# Fitting an antibody to a charged and waxy face of isoleucine–tRNA ligase

Lysines and glutamates are awkward to bind. Burying their charged tips costs them their water, and a binder has to repay that cost with well-placed polar partners. This site on isoleucine–tRNA ligase from Nitrolancea hollandica mixes such residues with tyrosine, proline and valine, spread over helices, strands and loops. Our binder is an antibody Fv. Nothing here has been made or tested in a lab: structures and binding effects alike are predictions.

The target, possibly a single domain of the enzyme: MLVEIKSRPGYSVAEDRDFIVALDLTITPELHLEGLARDFVRGVQDARKNAGLKIEDTITTVYQVTGEAAEAIERFSEYIKAETLSVDLRPGTPGDGMHVEQVKVGKYPVAIGIQVTGKPKETD

The starting Fv: VH: EVKLEESGGGLVQPGGSMKLSCVASGFDFSLFTINWVRQSPEKGLEWVAEIMTLTPNSVTYYAESVKGRFTISSDKSKRSVYLQMNNLRAEDTGIYFCSLFDDYFVYWGQGTLVTVSS VL: QAVVTQESALTTSPGETVTLTCRSSTGAVTYGNYPNWVQEKPDHLFTGLIGGTSNRNPGVPARFSGSLIGDKAALTITGAQTDDEAIYFCALYYGDRYVFGGGTKLTVL

This is the structural model for those sequences.
């Protein structure tokens, strides 16, 4: 795999444009946003650990953020939910009773609040 | 329309203190990122400090040259951001701008002059 | 310690395309450096042009565009006008701080 310093749709700095595109490791706008989503997932996973949650616990996740970090979380929301076991993932101010941490997503600090969801009790 | 208006500049002696204010309007002030940037003939443009609002506490960053001497803060009810400058030095002389640095928007105020001189 | 480098001066003519560049001493400029471009005109009048590599501010003419070219951030003026004569600064983000370049003086003759 060839590492390439720059790539944009419609731009090329090499004579073998088609070849470079096929081997290009250049971060595109979409790959950049995906990277931000992975940063957020890592932050929530760390918050789960710091809050002492079990691996199988499901959570409600509330986040406060601006800029492209908000776009990344929204666009990749299904991925984030799956990777963090968030049954609910929504913007807002983390509320009382949540475990609250700050994480960094790109240049943006993001406040997150997580709370273990209640399981329905088995009933007769 | 976004507007940023700085105030509080003036003449101050080395070792003195000064507080700058930035009043903001024309955007949603519930979450914001405001920077202080200064301009001097010797150093050109120099980023000074940043504040981002978050719950429970806002997040702040400082240039190494001002860390420990300058404090950035905000008051949402007054739509204002402040820069408290202590232990001022001659090299802090310059025009200070508050600026909104968003991924999608970059806005600058008119500037307020700070002169640190004996 | 990061240093951001811009051309000190460039000259163009009305109608021409000119590209200003912004290089980082730490390596290739990426979207994660959030390149910003600002125009300075006399009496310290600063107008924001581009944020986050390529996002044009509202009201900024379409002839201004931002991009990454090679290992640098770039501001391209397609069809330069005499009113574009100004000093142009870029700023790059480095995790907890911004660093400004020295500015490029653009002359339009």
């Amino acid at each position: 795999m060839l590492v390439e310093i720059k790539s944009r749709p419609g731009y090329s700095v090499a004579e073998d444009r088609d070849f470079i595109v096929a081997l290009d490791l250049t971060i595109t706008p979409e790959l950049h946003l995906e990277g931000l989503a992975r940063d957020f997932v890592r932050g929530v996973q760390d918050a789960r650990k710091n809050a002492g949650l079990k691996i199988e616990d499901t959570i409600t996740t509330v986040y406060q953020v601006t800029g492209e970090a908000a776009e990344a979380i929204e666009r990749f929301s299904e991925y984030i939910k799956a990777e963090t076991l968030s049954v609910d993932l929504r913007p807002g101010t983390p509320g009382d009773g949540m475990h609250v941490e700050q994480v960094k997503v790109g240049k943006y600090p993001v406040a997150i609040g997580i709370q273990v969801t209640g399981k329905p009790k088995e009933t007769d | 329309e976004v507007k940023l208006e700085e105030s509080g500049g003036g003449l101050v002696q080395p070792g003195g203190s000064m507080k700058l204010s930035c009043v903001a309007s024309g955007f949603d002030f519930s979450l914001f990122t405001i920077n202080w940037v200064r301009q001097s003939p010797e150093k050109g443009l120099e980023w000074v400090a940043e504040i981002m609002t978050l719950t429970p506490n806002s997040v702040t960053y400082y240039a190494e040259s001002v860390k420990g001497r300058f404090t950035i803060s905000s008051d949402k009810s007054k739509r204002s951001v402040y820069l408290q400058m202590n232990n001022l030095r001659a090299e802090d002389t310059g025009i200070y701008f508050c600026s909104l640095f968003d991924d999608y928007f970059v806005y600058w105020g008119q500037g307020t002059l700070v002169t640190v001189s004996s | 310690q990061a240093v951001v480098t811009q051309e000190s001066a460039l000259t163009t003519s009305p109608g021409e395309t000119v590209t200003l560049t912004c290089r980082s001493s730490t390596g290739a400029v990426t979207y994660g450096n959030y390149p910003n471009w600002v125009q300075e005109k006399p009496d310290h009048l600063f107008t924001g042009l581009i944020g986050g590599t390529s996002n044009r501010n509202p009201g900024v003419p379409a002839r201004f565009s931002g991009s990454l070219i090679g290992d640098k951030a770039a501001l391209t003026i397609t069809g330069a006008q005499t009113d574009d004569e100004a000093i142009y600064f870029c700023a790059l983000y480095y995790g907890d701080r911004y660093v400004f370049g020295g500015g490029t003086k653009l002359t339009v003759l």

Numbering runs sequentially along each chain, without an antibody scheme. Binder residues are marked heavy or light, and unmarked residues belong to the target.

## Trial 1: heavy V59L, light G32M/Y34R

The predicted effect of heavy V59L with light G32M/Y34R on binding is strongly detrimental. In the starting design, heavy V59 rests on P109 and light G32 grazes H32. Light Y34, in CDR-L1, hydrogen-bonds to E68 and lies against E68, K107 and Y108. Arginine could pair with E68, but would also bring positive charge toward K107. The variant has no reliable pose, so that explanation is a guess.

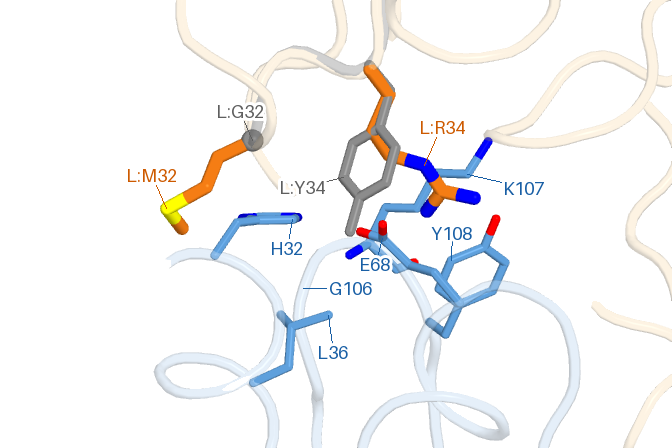
Light Y34R and G32M overlaid near H32, E68, K107 and Y108, with old side chains gray, new ones orange and target residues blue. Only one of the repeated predictions is pictured each time, with dashes for its possible hydrogen bonds; the text goes by what most predictions agree on, which may be fewer bonds.

## Trial 2: heavy D103R, light G95D

Set against the best design so far, still the starting Fv, heavy D103R with light G95D is predicted to bind less well. Heavy D103, in CDR-H3, forms a salt bridge with K107 and hydrogen-bonds to Y108 and the backbone of E68, though it sits close to that glutamate's charge. Light G95 offers K104 a backbone hydrogen bond. No dependable pose emerges, but reversing the charge beside K107 plausibly costs more than it gains near E68.

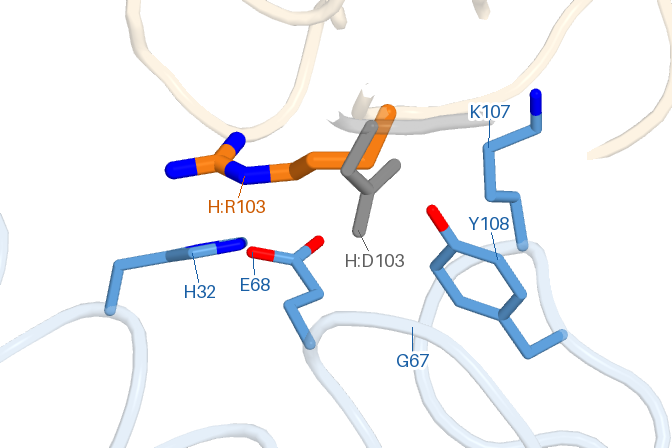
Heavy D103R beside G67, E68, K107 and Y108.

## Trial 3: heavy D102S/D103Q, light Y93F

Heavy D102S/D103Q with light Y93F sharply decreases predicted affinity. Heavy D102 only brushes the target. Glutamine cannot reproduce heavy D103's salt bridge, and phenylalanine lacks the hydroxyl that light Y93 can offer K104. Either loss could matter, and the uncertain pose leaves them unresolved.

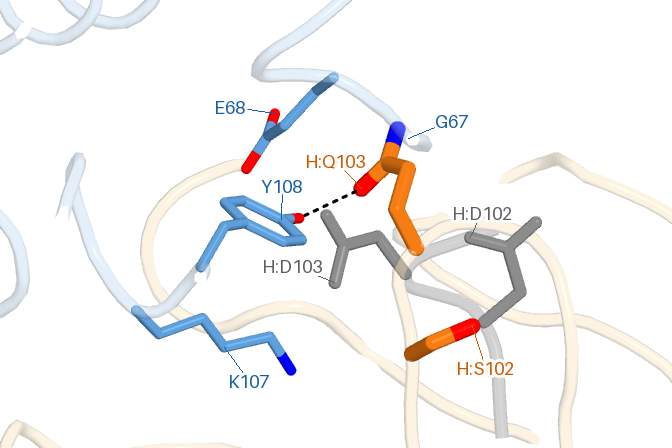
Heavy D103Q and D102S near G67, E68, K107 and Y108.

## Trial 4: heavy L54I/P56F, light Y34M

The outcome of heavy L54I/P56F with light Y34M is a large loss of predicted binding, with no convincing pose. In CDR-H2, heavy L54 sits against Q64 and P109, while heavy P56 skims V100. Moving the leucine's branch point and removing the proline may reshape that loop. Methionine at light 34, meanwhile, has neither tyrosine's flat ring nor its hydroxyl for E68.

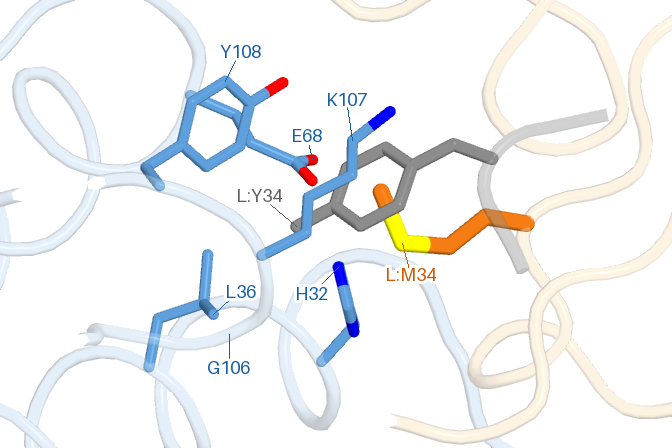
Light Y34M among H32, E68, K107 and Y108.

## Trial 5: heavy M52W/S58D

The computed effect of heavy M52W/S58D on binding is strongly favorable. Heavy W52 covers Y108 and P109, as methionine did, but with a broad, rigid ring well suited to aromatic and proline surfaces. The pose shifts, bringing heavy L54 onto V110 and A111, and heavy L31 onto V65.

Heavy 58 has no lasting target contact before or after. Tryptophan is therefore the likelier cause, although it is not tried alone. Both mutations carry forward.

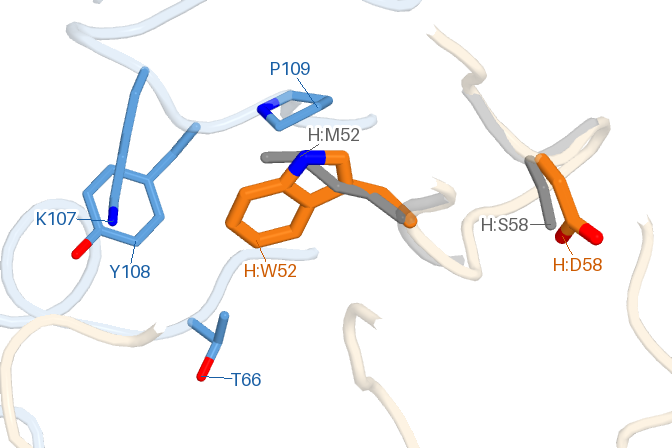
Heavy M52W and S58D, superposed with the earlier binder, near T66, Y108 and P109.

## Trial 6: heavy F101R, light Y34P

Compared with the best design so far, heavy F101R with light Y34P shows far inferior predicted binding. Heavy F101 lies at the edge of K107, an unpromising place for another positive charge. Proline at light 34 gives up the ring and hydroxyl and constrains the backbone. With no trustworthy pose, either could be responsible.

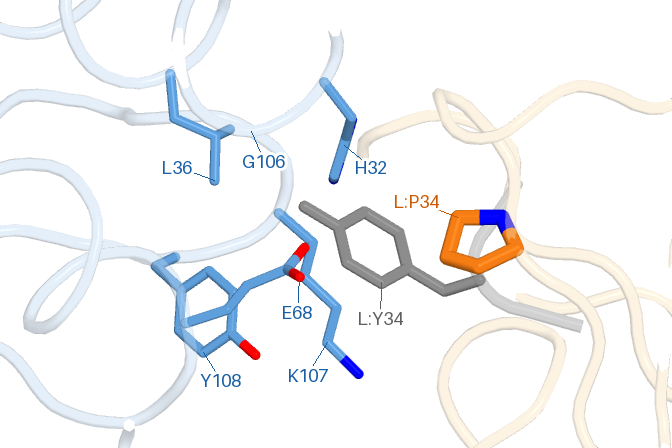
Light Y34P overlaid near E68, K107 and Y108.

## Trial 7: heavy F105L, light Y34Q/N55R

Heavy F105L with light Y34Q/N55R greatly lowers modelled affinity. Light Q34 keeps the hydrogen bond to E68 and the contact with K107, but no longer packs against E68 or Y108. Light 55 goes from grazing P9 to a salt bridge with E71, and heavy 105 stays clear of the target.

As the pose shifts, heavy D103 loses its salt bridge and heavy L54 leaves A111. A hydrogen bond from light 34 appears insufficient without the ring's packing.

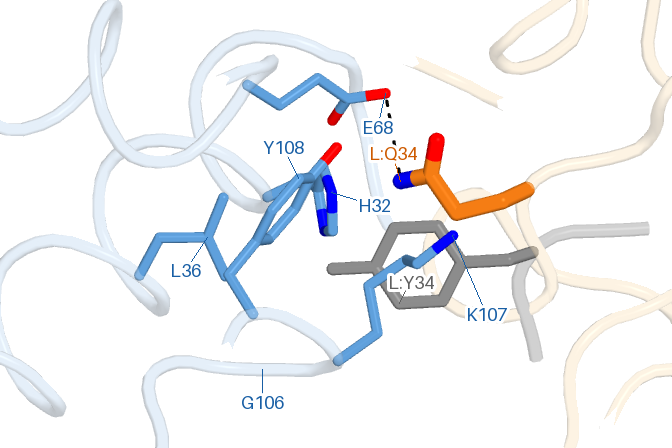
Light Y34Q beside E68, K107 and Y108.

## Trial 8: heavy D103N/F105L, light Y93R

The result of heavy D103N/F105L with light Y93R is a large predicted loss of binding, and the pose is undetermined. Asparagine keeps the size of heavy D103 but removes the charge that pairs with K107. Heavy F105 has no target contact to lose. Light Y93 touches both K104 and K107, so arginine there probably meets repulsion.

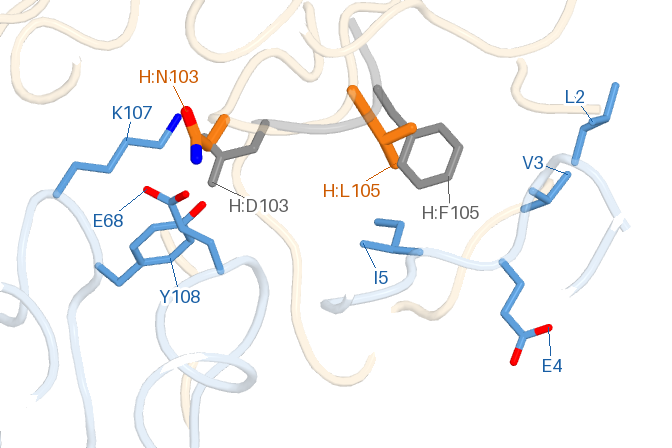
Heavy D103N and F105L overlaid, with I5, E68, K107 and Y108 among the target residues drawn.

## Trial 9: heavy L54F/P56V, light Y31E

The predicted effect of heavy L54F/P56V with light Y31E is highly detrimental. Heavy L54 nestles among Q64, Q102, P109, V110 and A111, whereas phenylalanine retains only P109, suggesting a poor fit. Heavy 56 trades packing on Q102 for a glancing touch of V100. Light Y31 covers T28, P29 and H32, while glutamate keeps just H32.

The pose also moves, breaking heavy T55's backbone hydrogen bond to Q102, heavy D103's salt bridge and heavy L31's contact with V65.

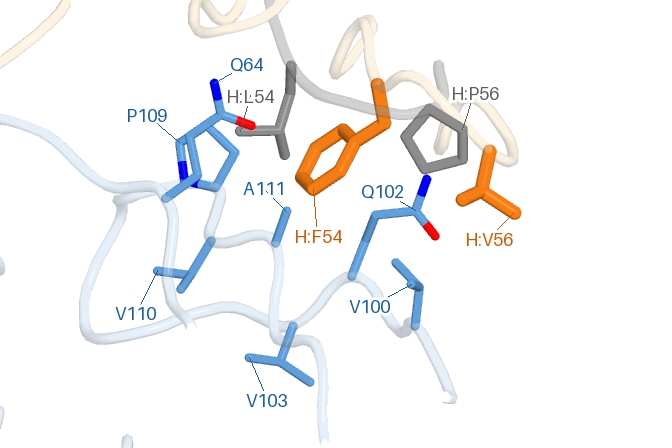
Heavy L54F and P56V by Q64, V100, Q102, P109 and A111.

## Trial 10: heavy D103N, light Y34R/S54N

Against the best design so far, heavy D103N with light Y34R/S54N is computed to bind far less well, and no credible pose is found. Light S54 merely skirts L25. The other two mutations alter residues that grip E68, K107 and Y108, removing a negative charge and adding a positive one. That seems a poor exchange next to a lysine.

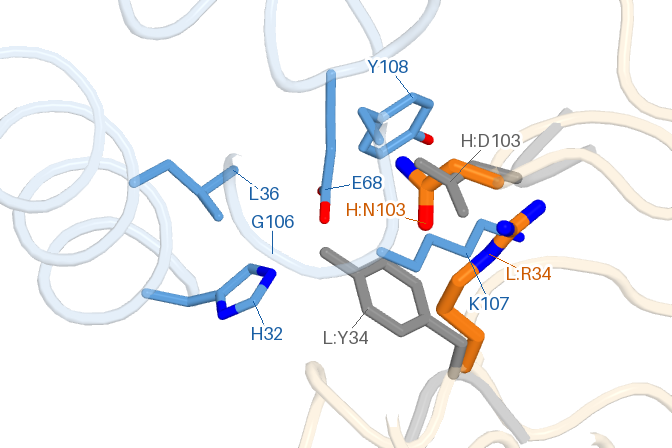
Light Y34R and heavy D103N overlaid around E68, K107 and Y108.

## Trial 11: heavy T55L, light Y34A/Y93S

Heavy T55L with light Y34A/Y93S steeply reduces predicted affinity. Heavy T55 hydrogen-bonds to Q64 through its side chain and to Q64 and Q102 through its backbone, and it touches T93. Leucine has no hydroxyl to offer. The light mutations strip two aromatic rings from around K107, which may be the heavier cost, but no clear pose is available to check.

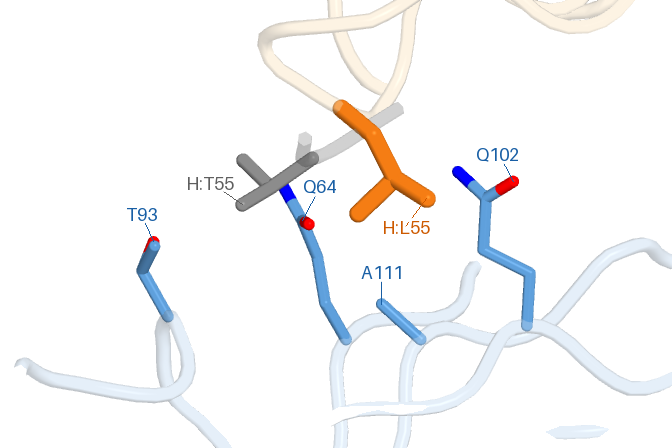
Heavy T55L overlaid near Q64, T93, Q102 and A111.

## Trial 12: heavy D28V/T55I/F101V

The outcome of heavy D28V/T55I/F101V is a loss of predicted binding. Heavy I55 keeps both backbone hydrogen bonds and adds P94 to its contact with T93, but drops the side-chain bond to Q64. Heavy 28 remains off the interface, and heavy 101 still only grazes K107. These modest changes do not clearly explain the result.

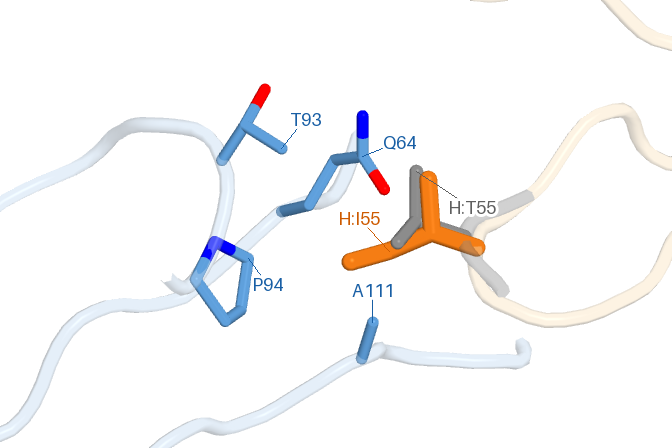
Heavy T55I beside Q64, T93, P94 and A111.

## Trial 13: heavy T55P, light N55K/R97Q

The modelled effect of heavy T55P with light N55K/R97Q is favorable. Heavy P55 gives up the hydrogen bonds to Q64, packs against Q64 and A111, and keeps the backbone bond to Q102. Threonine's hydroxyl thus looks dispensable, and proline may help by stiffening the loop.

Light K55, in CDR-L2, forms a salt bridge with E68 where asparagine hardly reached the target. Light 97 makes no stable contact in either form. The credit cannot be divided, and all three mutations carry forward.

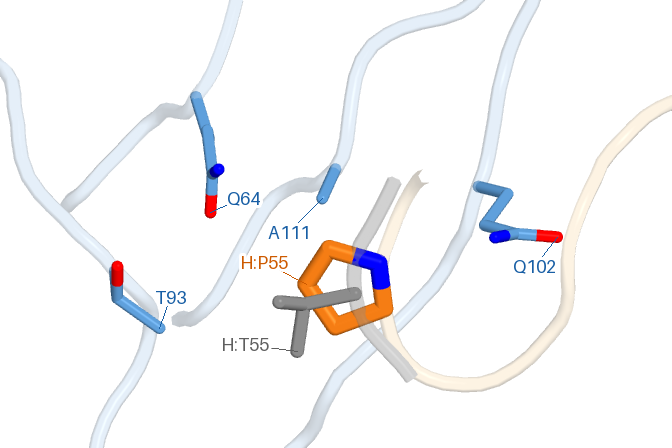
Heavy T55P among Q64, T93, Q102 and A111.

## Trial 14: heavy P55A, light Y98R

Measured against the best design so far in computation, heavy P55A with light Y98R binds less well. Heavy A55 regains a backbone hydrogen bond to Q64 but loses proline's packing on Q64 and A111. Light Y98 hydrogen-bonds to K107, whereas arginine sets a like charge beside it. Both changes plausibly contribute.

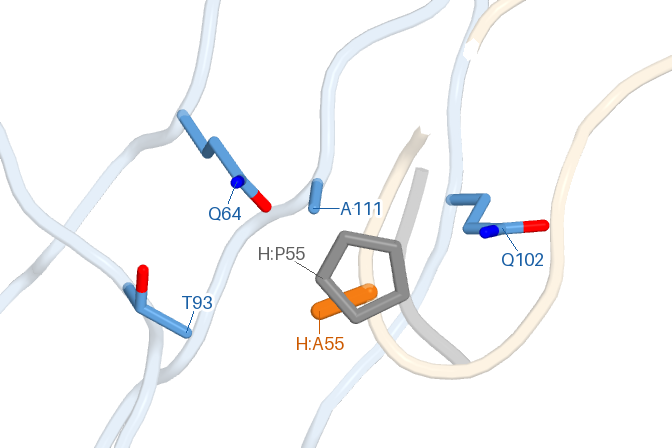
Heavy P55A near Q64, T93, Q102 and A111.

## Trial 15: heavy T33G/D102S, light Y98W

Heavy T33G/D102S with light Y98W increases predicted affinity. Heavy S102 hydrogen-bonds to T66 and, through its backbone, to Y108, where aspartate only brushed K107. Light W98 replaces a hydrogen bond to K107 with packing against it. Heavy 33 has no steady contact, though glycine may make room for its neighbors.

Heavy E50 now forms a salt bridge with K107, heavy F101 packs on that lysine, and heavy W52 reaches T66. Heavy D103 escapes the charge of E68, while heavy L54 lets go of Q102 and heavy P55 of Q64. All three mutations are kept. Heavy D102S also appeared in trial 3, so its companions may explain that loss.

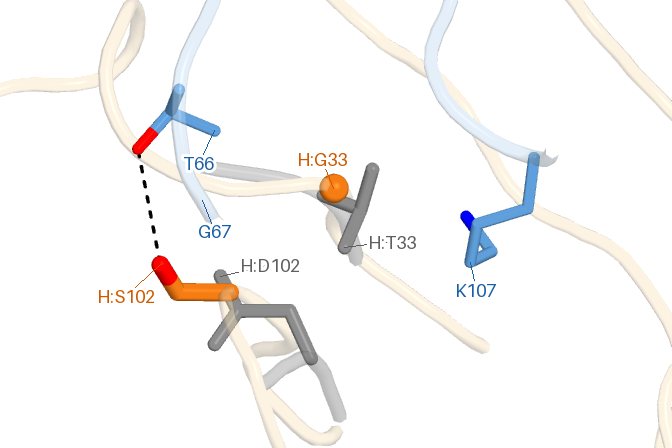
Heavy D102S and T33G near T66, G67 and K107.

## The resulting design

The best design overall carries heavy T33G/M52W/T55P/S58D/D102S and light N55K/R97Q/Y98W. It has a confidently modelled interface and is predicted to bind far better than the start.

Its sequence: VH: EVKLEESGGGLVQPGGSMKLSCVASGFDFSLFGINWVRQSPEKGLEWVAEIWTLPPNDVTYYAESVKGRFTISSDKSKRSVYLQMNNLRAEDTGIYFCSLFSDYFVYWGQGTLVTVSS VL: QAVVTQESALTTSPGETVTLTCRSSTGAVTYGNYPNWVQEKPDHLFTGLIGGTSKRNPGVPARFSGSLIGDKAALTITGAQTDDEAIYFCALYYGDQWVFGGGTKLTVL

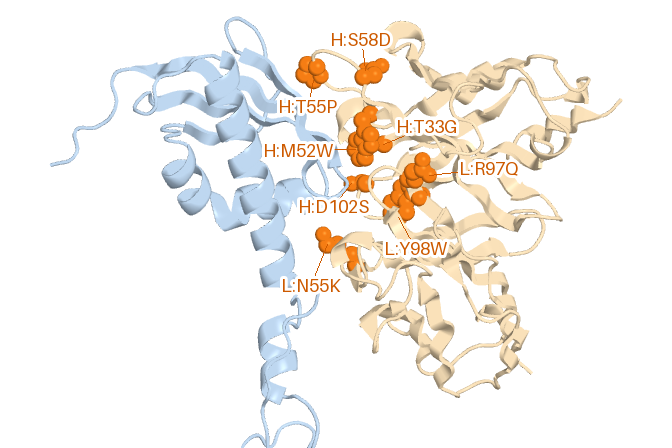
The final complex, with the target pale blue, the binder pale orange and side chains that differ from the start as orange spheres.

## What this target wants

Every trial combines mutations, so preferences at single positions are inferences. Around K107, the predictions favor aromatic side chains at heavy 101 and light 34, 93 and 98, with an acidic partner at heavy 50. Tyrosine suits light 34 especially, supplying both a ring for Y108 and a hydroxyl for E68. Light Y93 and the backbone of light G95 hold K104.

Along the strands, they favor tryptophan at heavy 52 over Y108 and P109, leucine at heavy 54 against P109 through A111, and prolines at heavy 55 and 56 near Q102. Short polar side chains suit CDR-H3: serine at heavy 102 for T66, and aspartate at heavy 103 for Y108 and the E68 backbone. Light Y31 covers the patch around P29 and H32, and light K55 pairs with E68 and E71.

The predictions argue against positive charge near K107, a bulky ring at heavy 54, and replacing light Y34 or heavy D103: every variant that changes either of those two residues is predicted to bind less well.